The target is a putative positive regulator of late transcription from prophage MuSo2 of Gammaproteobacteria, or possibly one domain of it.

Target sequence: MKTHTARDESTIDCFGFDNVSIENIEKLDDEAHRWPEAMRQIYDILKHELDNVGQDSAVALRQLSAICDAFGGMQFYLPRGHRLEKELKHLKVWQEFNGNNVQELSQKYKLSMQQIYRIIAVMRKHDTNKRQAQLF

Starting minibinder: SIDAMMLAIMSGLIDILDENDDLDDEEAHRAMVDSLLRQGITVDQIRAGLRWIAARVPHQEDADPEENERLSILVRRVLEFVEENQ

Modelled complex:
Amino acid sequence: MKTHTARDESTIDCFGFDNVSIENIEKLDDEAHRWPEAMRQIYDILKHELDNVGQDSAVALRQLSAICDAFGGMQFYLPRGHRLEKELKHLKVWQEFNGNNVQELSQKYKLSMQQIYRIIAVMRKHDTNKRQAQLF
Amino acid sequence: SIDAMMLAIMSGLIDILDENDDLDDEEAHRAMVDSLLRQGITVDQIRAGLRWIAARVPHQEDADPEENERLSILVRRVLEFVEENQ
């Protein structure tokens, strides 16, 4: 017998965001100051990043709802931003590598060419172990 | 291309670091060098690439110091293997 069904149903409906009209998001944004501090902080971060990439920041509320549906009621360690920033930089290096642009990546990300080769070698091994061919 | 060659060398070093606690394992060194030779990389290219890496790993300040030290040791041991088995 599955005991997880009750948690899923409670999570899905606990905020009612599945039925929220996007046209009313600006009004809900004005009321966000009444939320728990952590929820408001996450919302502000999502809005800021959507603005930075030129996307409609009004969808930040939908993104927050999805996060709450997935992780609401859970406790977990969120690592410091320096570590995440480093990992995101390495991912960007890997995604932008085209087979012969190591010097350009080195200049762009301000990492030595040796560091770029190391990042790509590590990422290639991880990618090969998971799902796809290692050559580009 | 030179990037492809350097990546093949670095990938061999990373494989040894991930799979071996013993950085002095000459069988692993030989297997790595043999694999590079089968890919068409000459012994002179392997030596030059290892020397290039060895000179630069000690100065990498934003890497995990323990992993950086292990890589520094390994690249020197593989380089010694290559130079002794000419």

All structures here were computed, as was every judgment of whether a mutation raised, lowered or preserved binding; nothing was measured.

## Trial 1: Helices 1 and 4

L7M, S11F, I14M and L71Y were evaluated together, and this binder was predicted to bind far more weakly than the starting design. Originally, the binder's L7 rested against target F97, Y117 and I120, I14 against V122, and L71 against R118, while S11 only grazed A121 and R124. The variant could not be placed reliably on the target. Crowding by the larger side chains is one possibility, but no single mutation could be blamed. The starting design remained the running best.

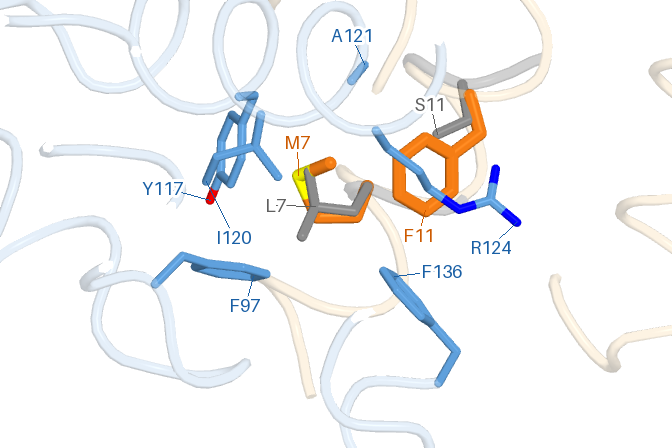
L7M and S11F near target F97, Y117, I120, A121 and R124, with old side chains in gray, new ones in orange and target residues in blue. The close-ups each come from a single predicted structure, whose polar contacts are dashed; the text counts only contacts that most of the models share.

## Trial 2: Position 6

For predicted binding to the target, M6R was neutral. Methionine in helix 1 had lain against the target's Y117, and arginine did the same. Its long hydrocarbon stem could probably stand in for methionine beside the aromatic ring. M6 was retained.

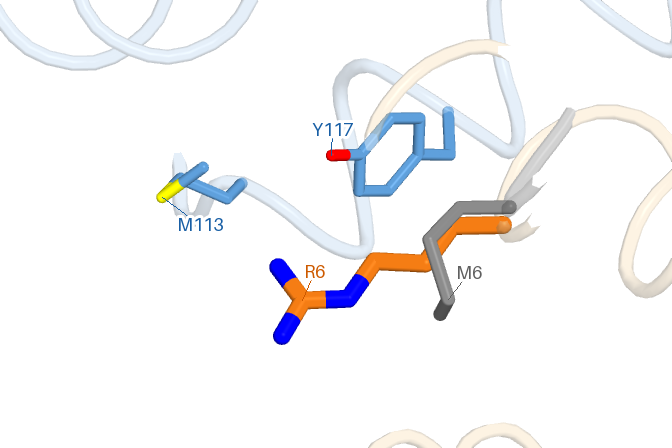
M6R beside target M113 and Y117.

## Trial 3: Three helices

With D3V, L7V, V57L and E67Q, the modelled binder appeared to bind less tightly. In helix 1, D3 had hydrogen-bonded to target Y117 and to the backbone of N101 and V102, which a valine side chain cannot do. The shorter V7 lost target F97 and touched R124 instead. L57 and Q67 hardly reached their former target partners, Q114 and R118. Losing the D3 bonds was a plausible cause, though not an isolated one, and the set was dropped.

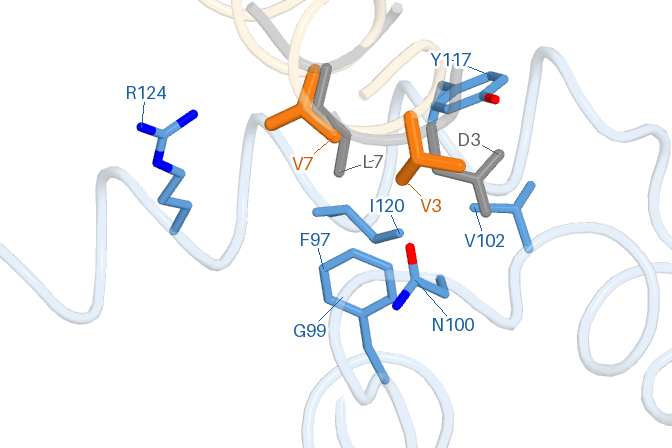
D3V and L7V among target F97, N100, V102, Y117, I120 and R124.

## Trial 4: Position 4

A4S gave a binder predicted to bind about as strongly as the running best. Alanine and serine both merely brushed the target's G99, so the added hydroxyl seemed to have little to work with at this edge of helix 1. It was not kept.

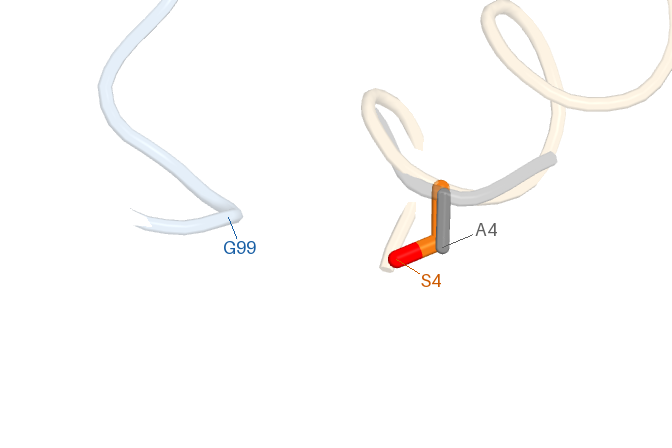
A4S next to target G99.

## Trial 5: Position 71

L71A was neutral for computed binding. Leucine in helix 4 had leaned on the target's R118, whereas alanine made no lasting contact. The binder's M10 picked up a contact with target Q114. Leucine's contribution was apparently small or easily offset, but it stayed in the running best.

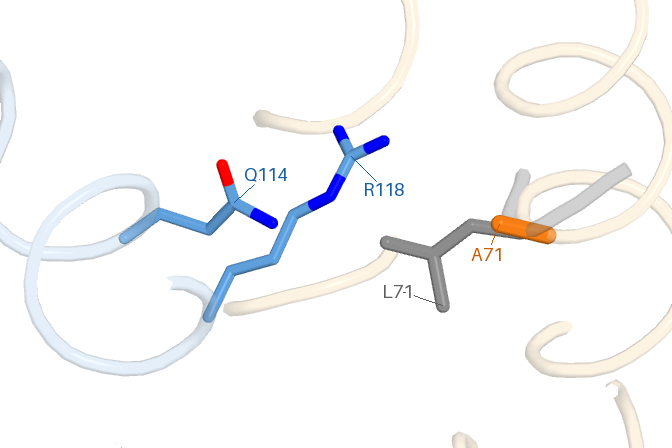
L71A near target Q114 and R118.

## Trial 6: Position 15

With D15S, the binder was expected to hold the target about as tightly. Serine gave up aspartate's salt bridge to target K125. The binder's D18 and E19, also in helix 1, paired with the same lysine, which may have made one acid dispensable. D15 stayed.

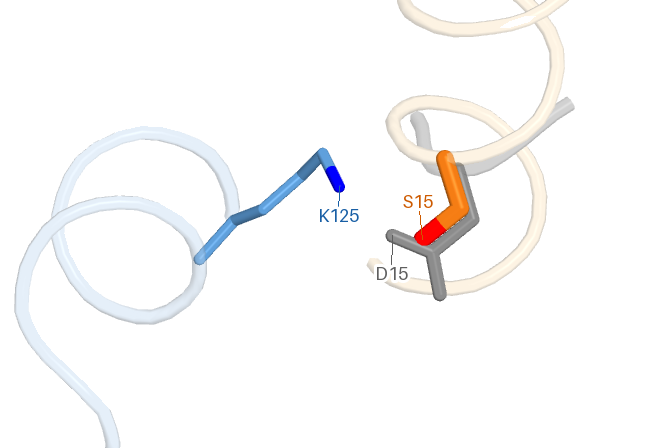
D15S beside target K125.

## Trial 7: Helix 1 and the loop

M10E, I14V, Q60D and D62E were evaluated together, and predicted binding was about level with the running best. E10 kept methionine's contacts with target Y117, R118 and A121 and added a hydrogen bond to Q114, while V14 still touched V122.

In the loop between helices 3 and 4, D60 hydrogen-bonded to target Q115 and formed a salt bridge with R118. E62 reached further than aspartate had, pairing with target K89 and hydrogen-bonding to H90. These additions brought no net gain, perhaps because placing a charge at position 10 carried a cost. The set was not adopted.

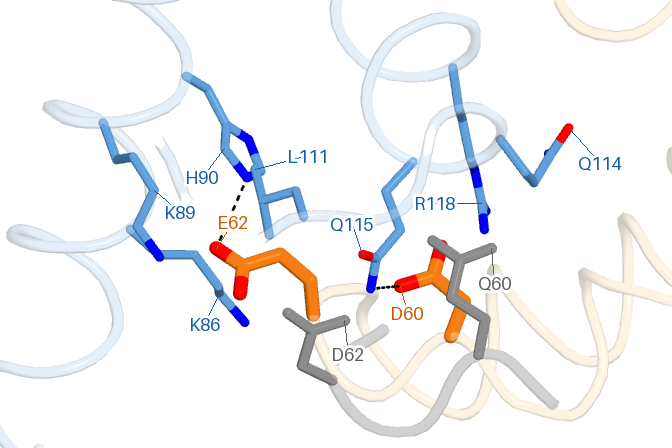
D62E and Q60D with target K86, K89, H90, L111, Q115 and R118.

## Trial 8: Helices 1 and 3

The combination of D3E, A4T, L7I and R56K was strongly detrimental to predicted binding. The longer E3 still bonded to the target's backbone but lost aspartate's hydrogen bond to Y117, and the binder's M10 also lost touch with that tyrosine. I7 and K56 kept their predecessors' partners, and T4 made no lasting contact. A poorer fit around Y117 may have contributed, although the contacts changed little for so large a drop. All four were discarded.

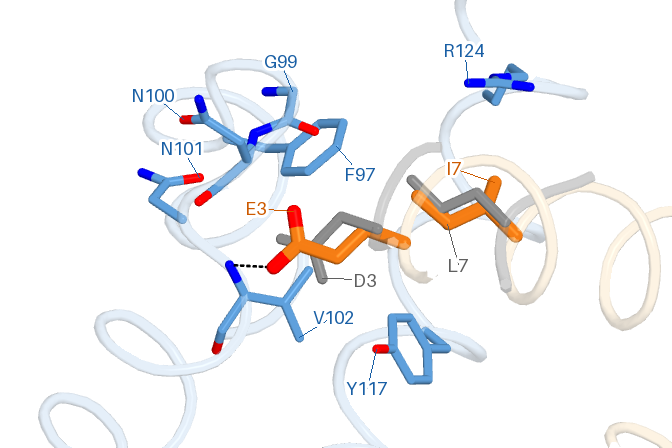
D3E and L7I around target F97, N100, V102 and Y117.

## Trial 9: Four acidic residues

With D3R, D18V, E61A and D62M, the binder appeared in the calculations to bind far less tightly. There was no trustworthy pose from which to read new contacts. Arginine could not be expected to accept D3's hydrogen bonds, valine could not form D18's salt bridge with target K125, and the loop lost two acids that had only skimmed the target. Removing so much negative charge opposite a surface rich in lysine and arginine was a likely problem. None was kept.

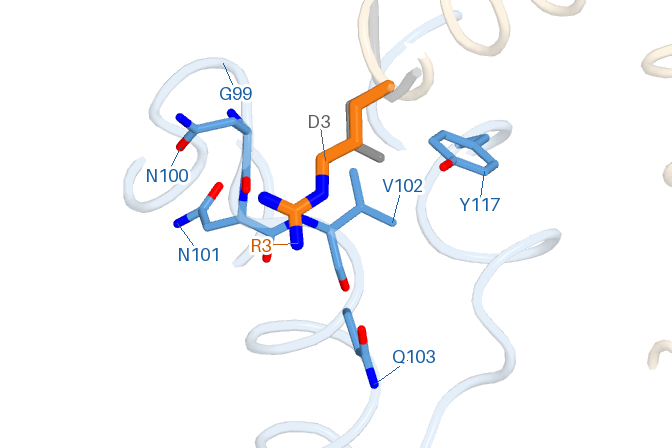
D3R, with the variant laid onto the earlier design's pose, near target N100, N101, V102 and Y117.

## Trial 10: Position 60

Q60D was evaluated alone, and this binder was predicted to bind more strongly than the running best. Glutamine had rested against the target's Q115. Aspartate instead formed a hydrogen bond with S112, and the binder's D62 settled against target L111. A short acid probably suited this spot, with hydrogen-bond donors and the positive R118 nearby. Q60D was carried forward into the new running best.

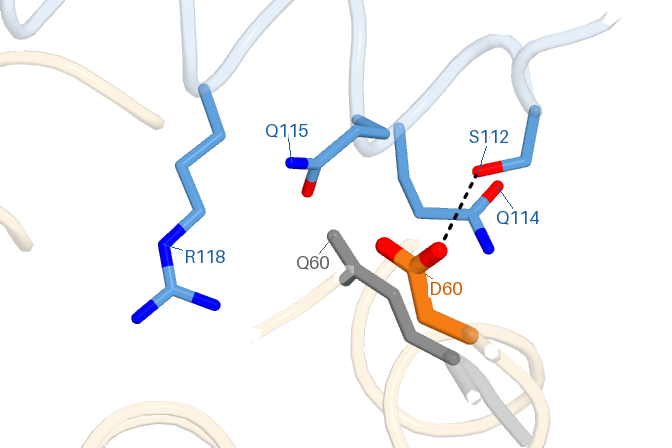
Q60D near target S112, Q114, Q115 and R118.

## Trial 11: Position 52

For predicted binding, W52I was detrimental. Tryptophan in helix 3 had spread across target M113, Q114 and Y117, while isoleucine scarcely reached Q114. The binder's R56 also lost a backbone hydrogen bond to Q114. The broad ring evidently covered a surface that a smaller, branched side chain could not, and W52 stayed.

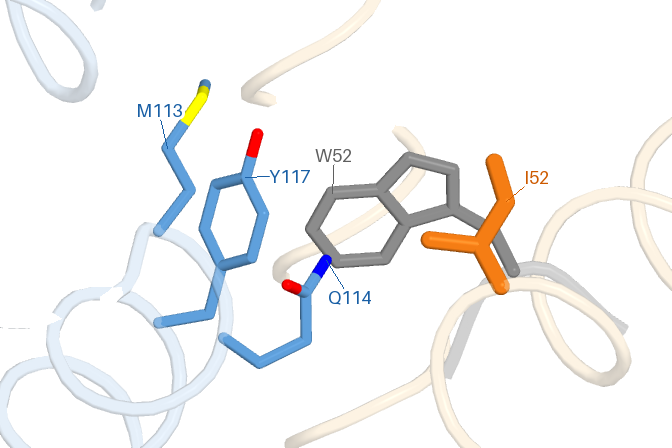
W52I opposite target M113, Q114 and Y117.

## Trial 12: Helix 1, the loop and helix 4

With S11D, D62E, A63M and L71F, the modelled binder appeared to bind more tightly. Where serine had hardly touched the target, D11 formed a salt bridge with R124. The longer acid at 62 gained a salt bridge with target K89 and a hydrogen bond to H90. M63 lay against target H90, R118 and I119, filling space that alanine had barely entered, and F71 took over leucine's contact with R118.

Elsewhere, the binder's I14 added contacts with target A121 and K125, and D18 traded its K125 salt bridge for a hydrogen bond to N129. Charge pairing and extra nonpolar contact could both have helped, but their shares could not be separated. All four mutations joined Q60D in the running best.

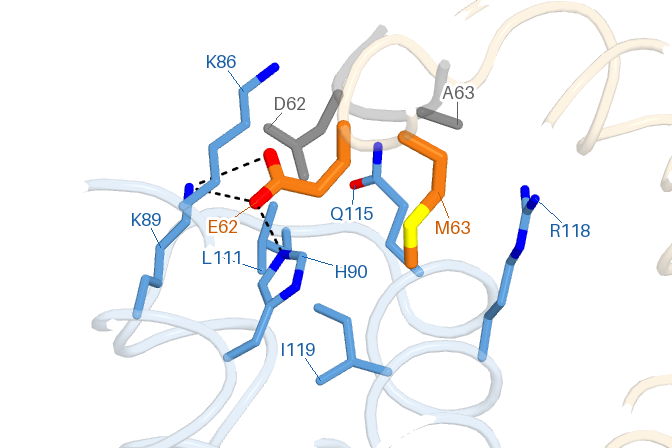
D62E and A63M with target K86, K89, H90, L111, R118 and I119.

## Trial 13: Positions 6, 18, 19 and 60

M6I, D18E, E19K and D60E together gave a binder predicted to bind far more weakly than the running best. I6 still touched target Y117, but E18 lost the hydrogen bond to N129, and K19 replaced a salt bridge to K125 with a like charge. As modelled in the running best, D60 now hydrogen-bonded to target Q114 and Q115 and paired with R118; E60 merely rested on Q115. Both lengthened acids lost bonds, suggesting that reach mattered as well as charge. The set was rejected.

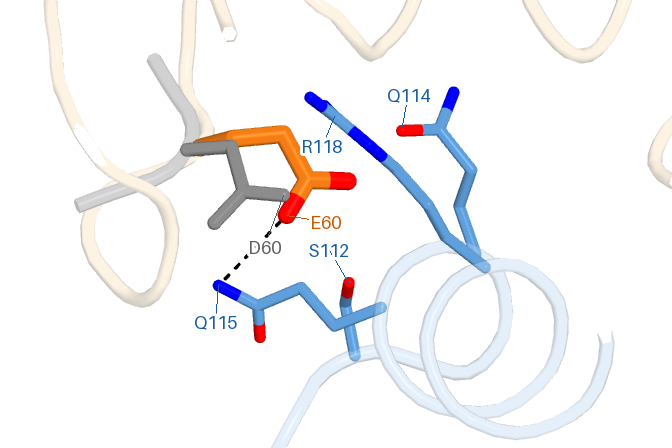
D60E near target S112, Q114, Q115 and R118.

## Trial 14: Position 56

R56K was neutral for computed binding. Both long, positive side chains lay against the target's Q114 from helix 3, so arginine's particular head group seemed unnecessary. This also made R56K an unlikely sole cause of the drop in trial 8. R56 was retained.

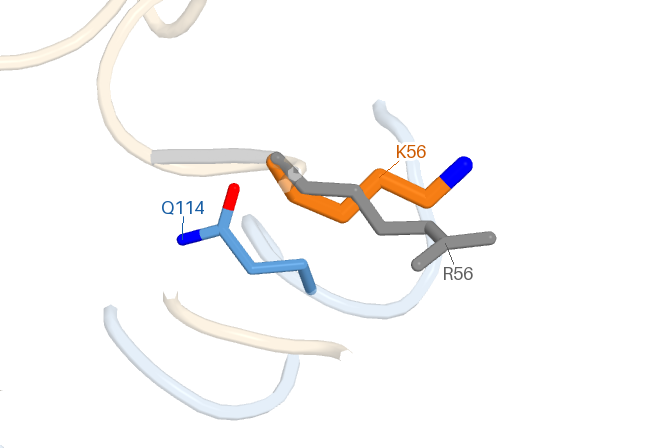
R56K beside target Q114.

## Trial 15: Positions 14, 56, 68 and 71

With I14T, R56N, N68F and F71W, the binder was expected to bind far less tightly. The smaller, polar T14 largely withdrew from the target's A121, V122 and K125, and F68 lost asparagine's hydrogen bond to R118. N56 and W71 still touched target Q114 and R118, respectively. Thinner nonpolar contact along helix 1 and the missing hydrogen bond were both plausible causes. Nothing was carried forward.

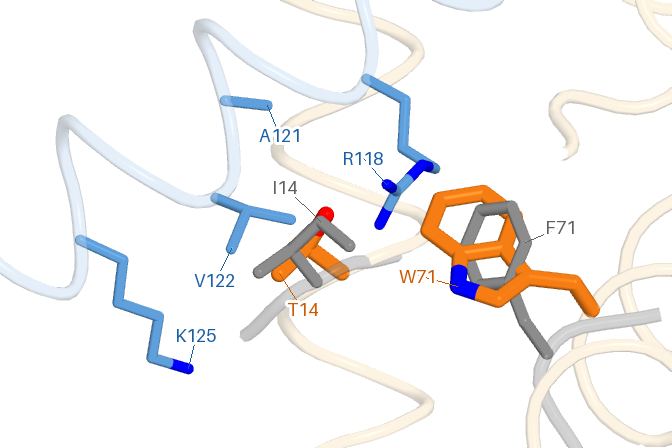
I14T and F71W with target R118, A121, V122 and K125.

## Trial 16: Position 71

F71D was evaluated, and this binder was predicted to bind more weakly than the running best. Aspartate replaced the ring's contact with target R118 with a salt bridge, but the binder's I14 shifted away from A121 and K125, and D18 swapped N129 for K125. Since alanine had been tolerated here in an earlier design, lost bulk may not have been the whole story. Another acid near an arginine already paired with D60 may have unsettled the fit. F71 stayed.

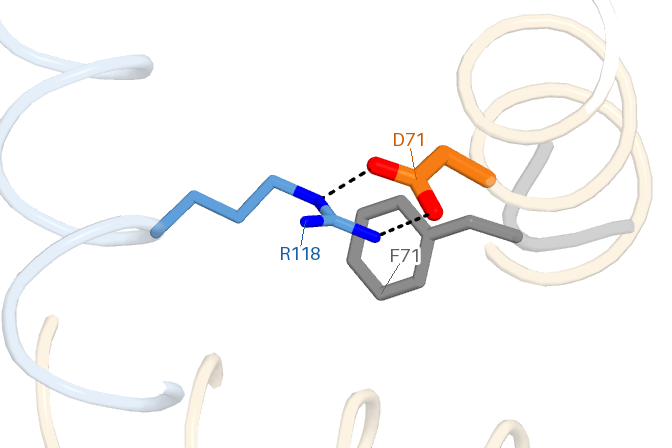
F71D beside target R118.

## Trial 17: All four helices

For predicted binding, I14V, L37R, V57A and E83R were neutral as a group. V14 preserved isoleucine's contacts with target A121, V122 and K125, as might be expected of a similar nonpolar side chain. A57 exchanged valine's packing against target Q114 for a backbone hydrogen bond. Positions 37 and 83 had no lasting target contact before or after. The running best was unchanged.

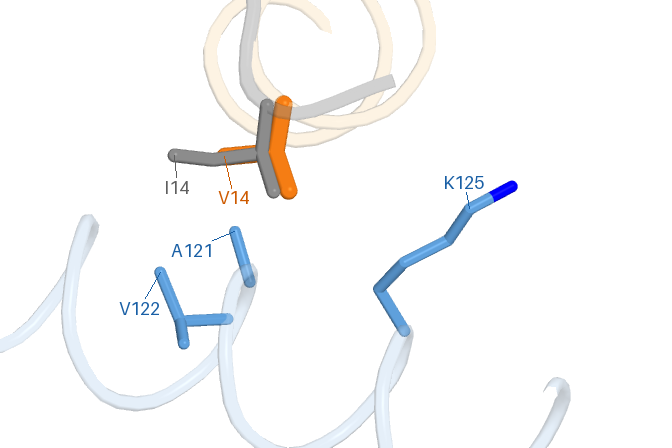
I14V against target A121, V122 and K125.

## Trial 18: Positions 3, 7, 19 and 60

With D3E, L7I, E19P and D60P, the modelled binder appeared to bind far less tightly. E3 lost target Y117, and I7 lost I120. Neither proline held on to the target, which removed E19's salt bridge and all of D60's bonds. The whole pose shifted, and the binder's D15 and D18 also let go of target K125. Proline may have distorted helix 1, though D3E and L7I had also accompanied a large drop in trial 8. The set was discarded.

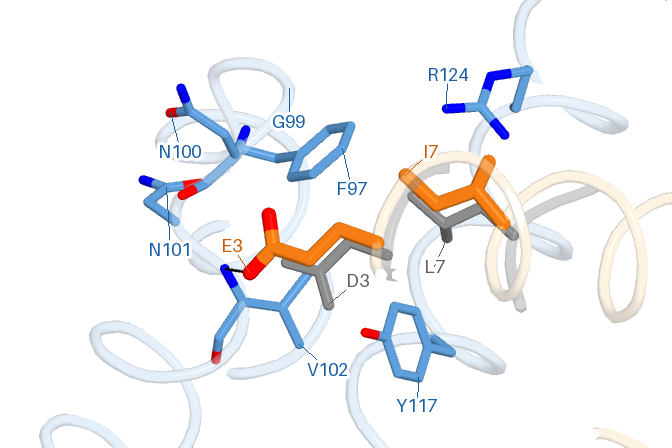
D3E and L7I near target F97, N100, V102 and Y117.

## What this target wants

The best design came from trial 12. It carried S11D, Q60D, D62E, A63M and L71F, and was predicted to bind far better than the start, with a confidently modelled interface.

Final sequence: SIDAMMLAIMDGLIDILDENDDLDDEEAHRAMVDSLLRQGITVDQIRAGLRWIAARVPHDEEMDPEENERFSILVRRVLEFVEENQ

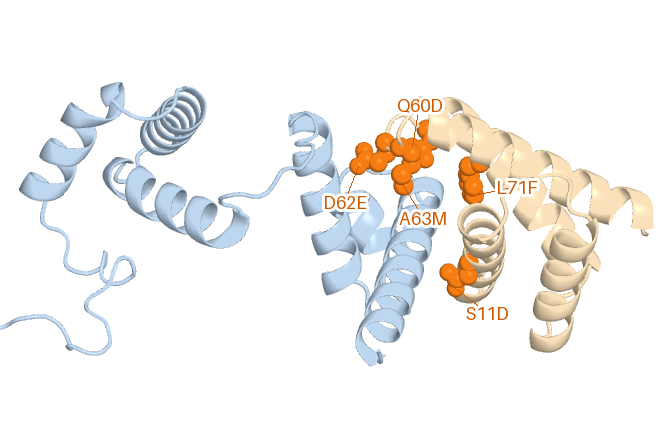
The final complex, with the target in pale blue, the binder in pale orange and side chains that differ from the start as orange spheres.

The predictions favor a nonpolar center against the target helix that carries Y117. The binder's L7, M10 and I14 lined it, and position 52 preferred broad tryptophan to isoleucine. M63 and F71 extended the contact around target R118.

Around that center, they favor well-placed acids: the binder's D11 facing target R124, D15, D18 and E19 around K125 and N129, D60 near Q115 and R118, and E62 reaching K89 and H90. Of the adopted mutations, only Q60D was shown to help on its own. The binder's D3 and N68 supplied hydrogen bonds to target Y117 and R118, and every variant replacing either fared worse, though always alongside other mutations.

Binder positions 4, 6, 15 and 56 each tolerated a single substitution. The predictions argue against shrinking W52 or putting an acid at 71 and, less directly, against stripping several acids at once, lengthening D3 or D60, making position 14 polar, or introducing proline at 19 or 60.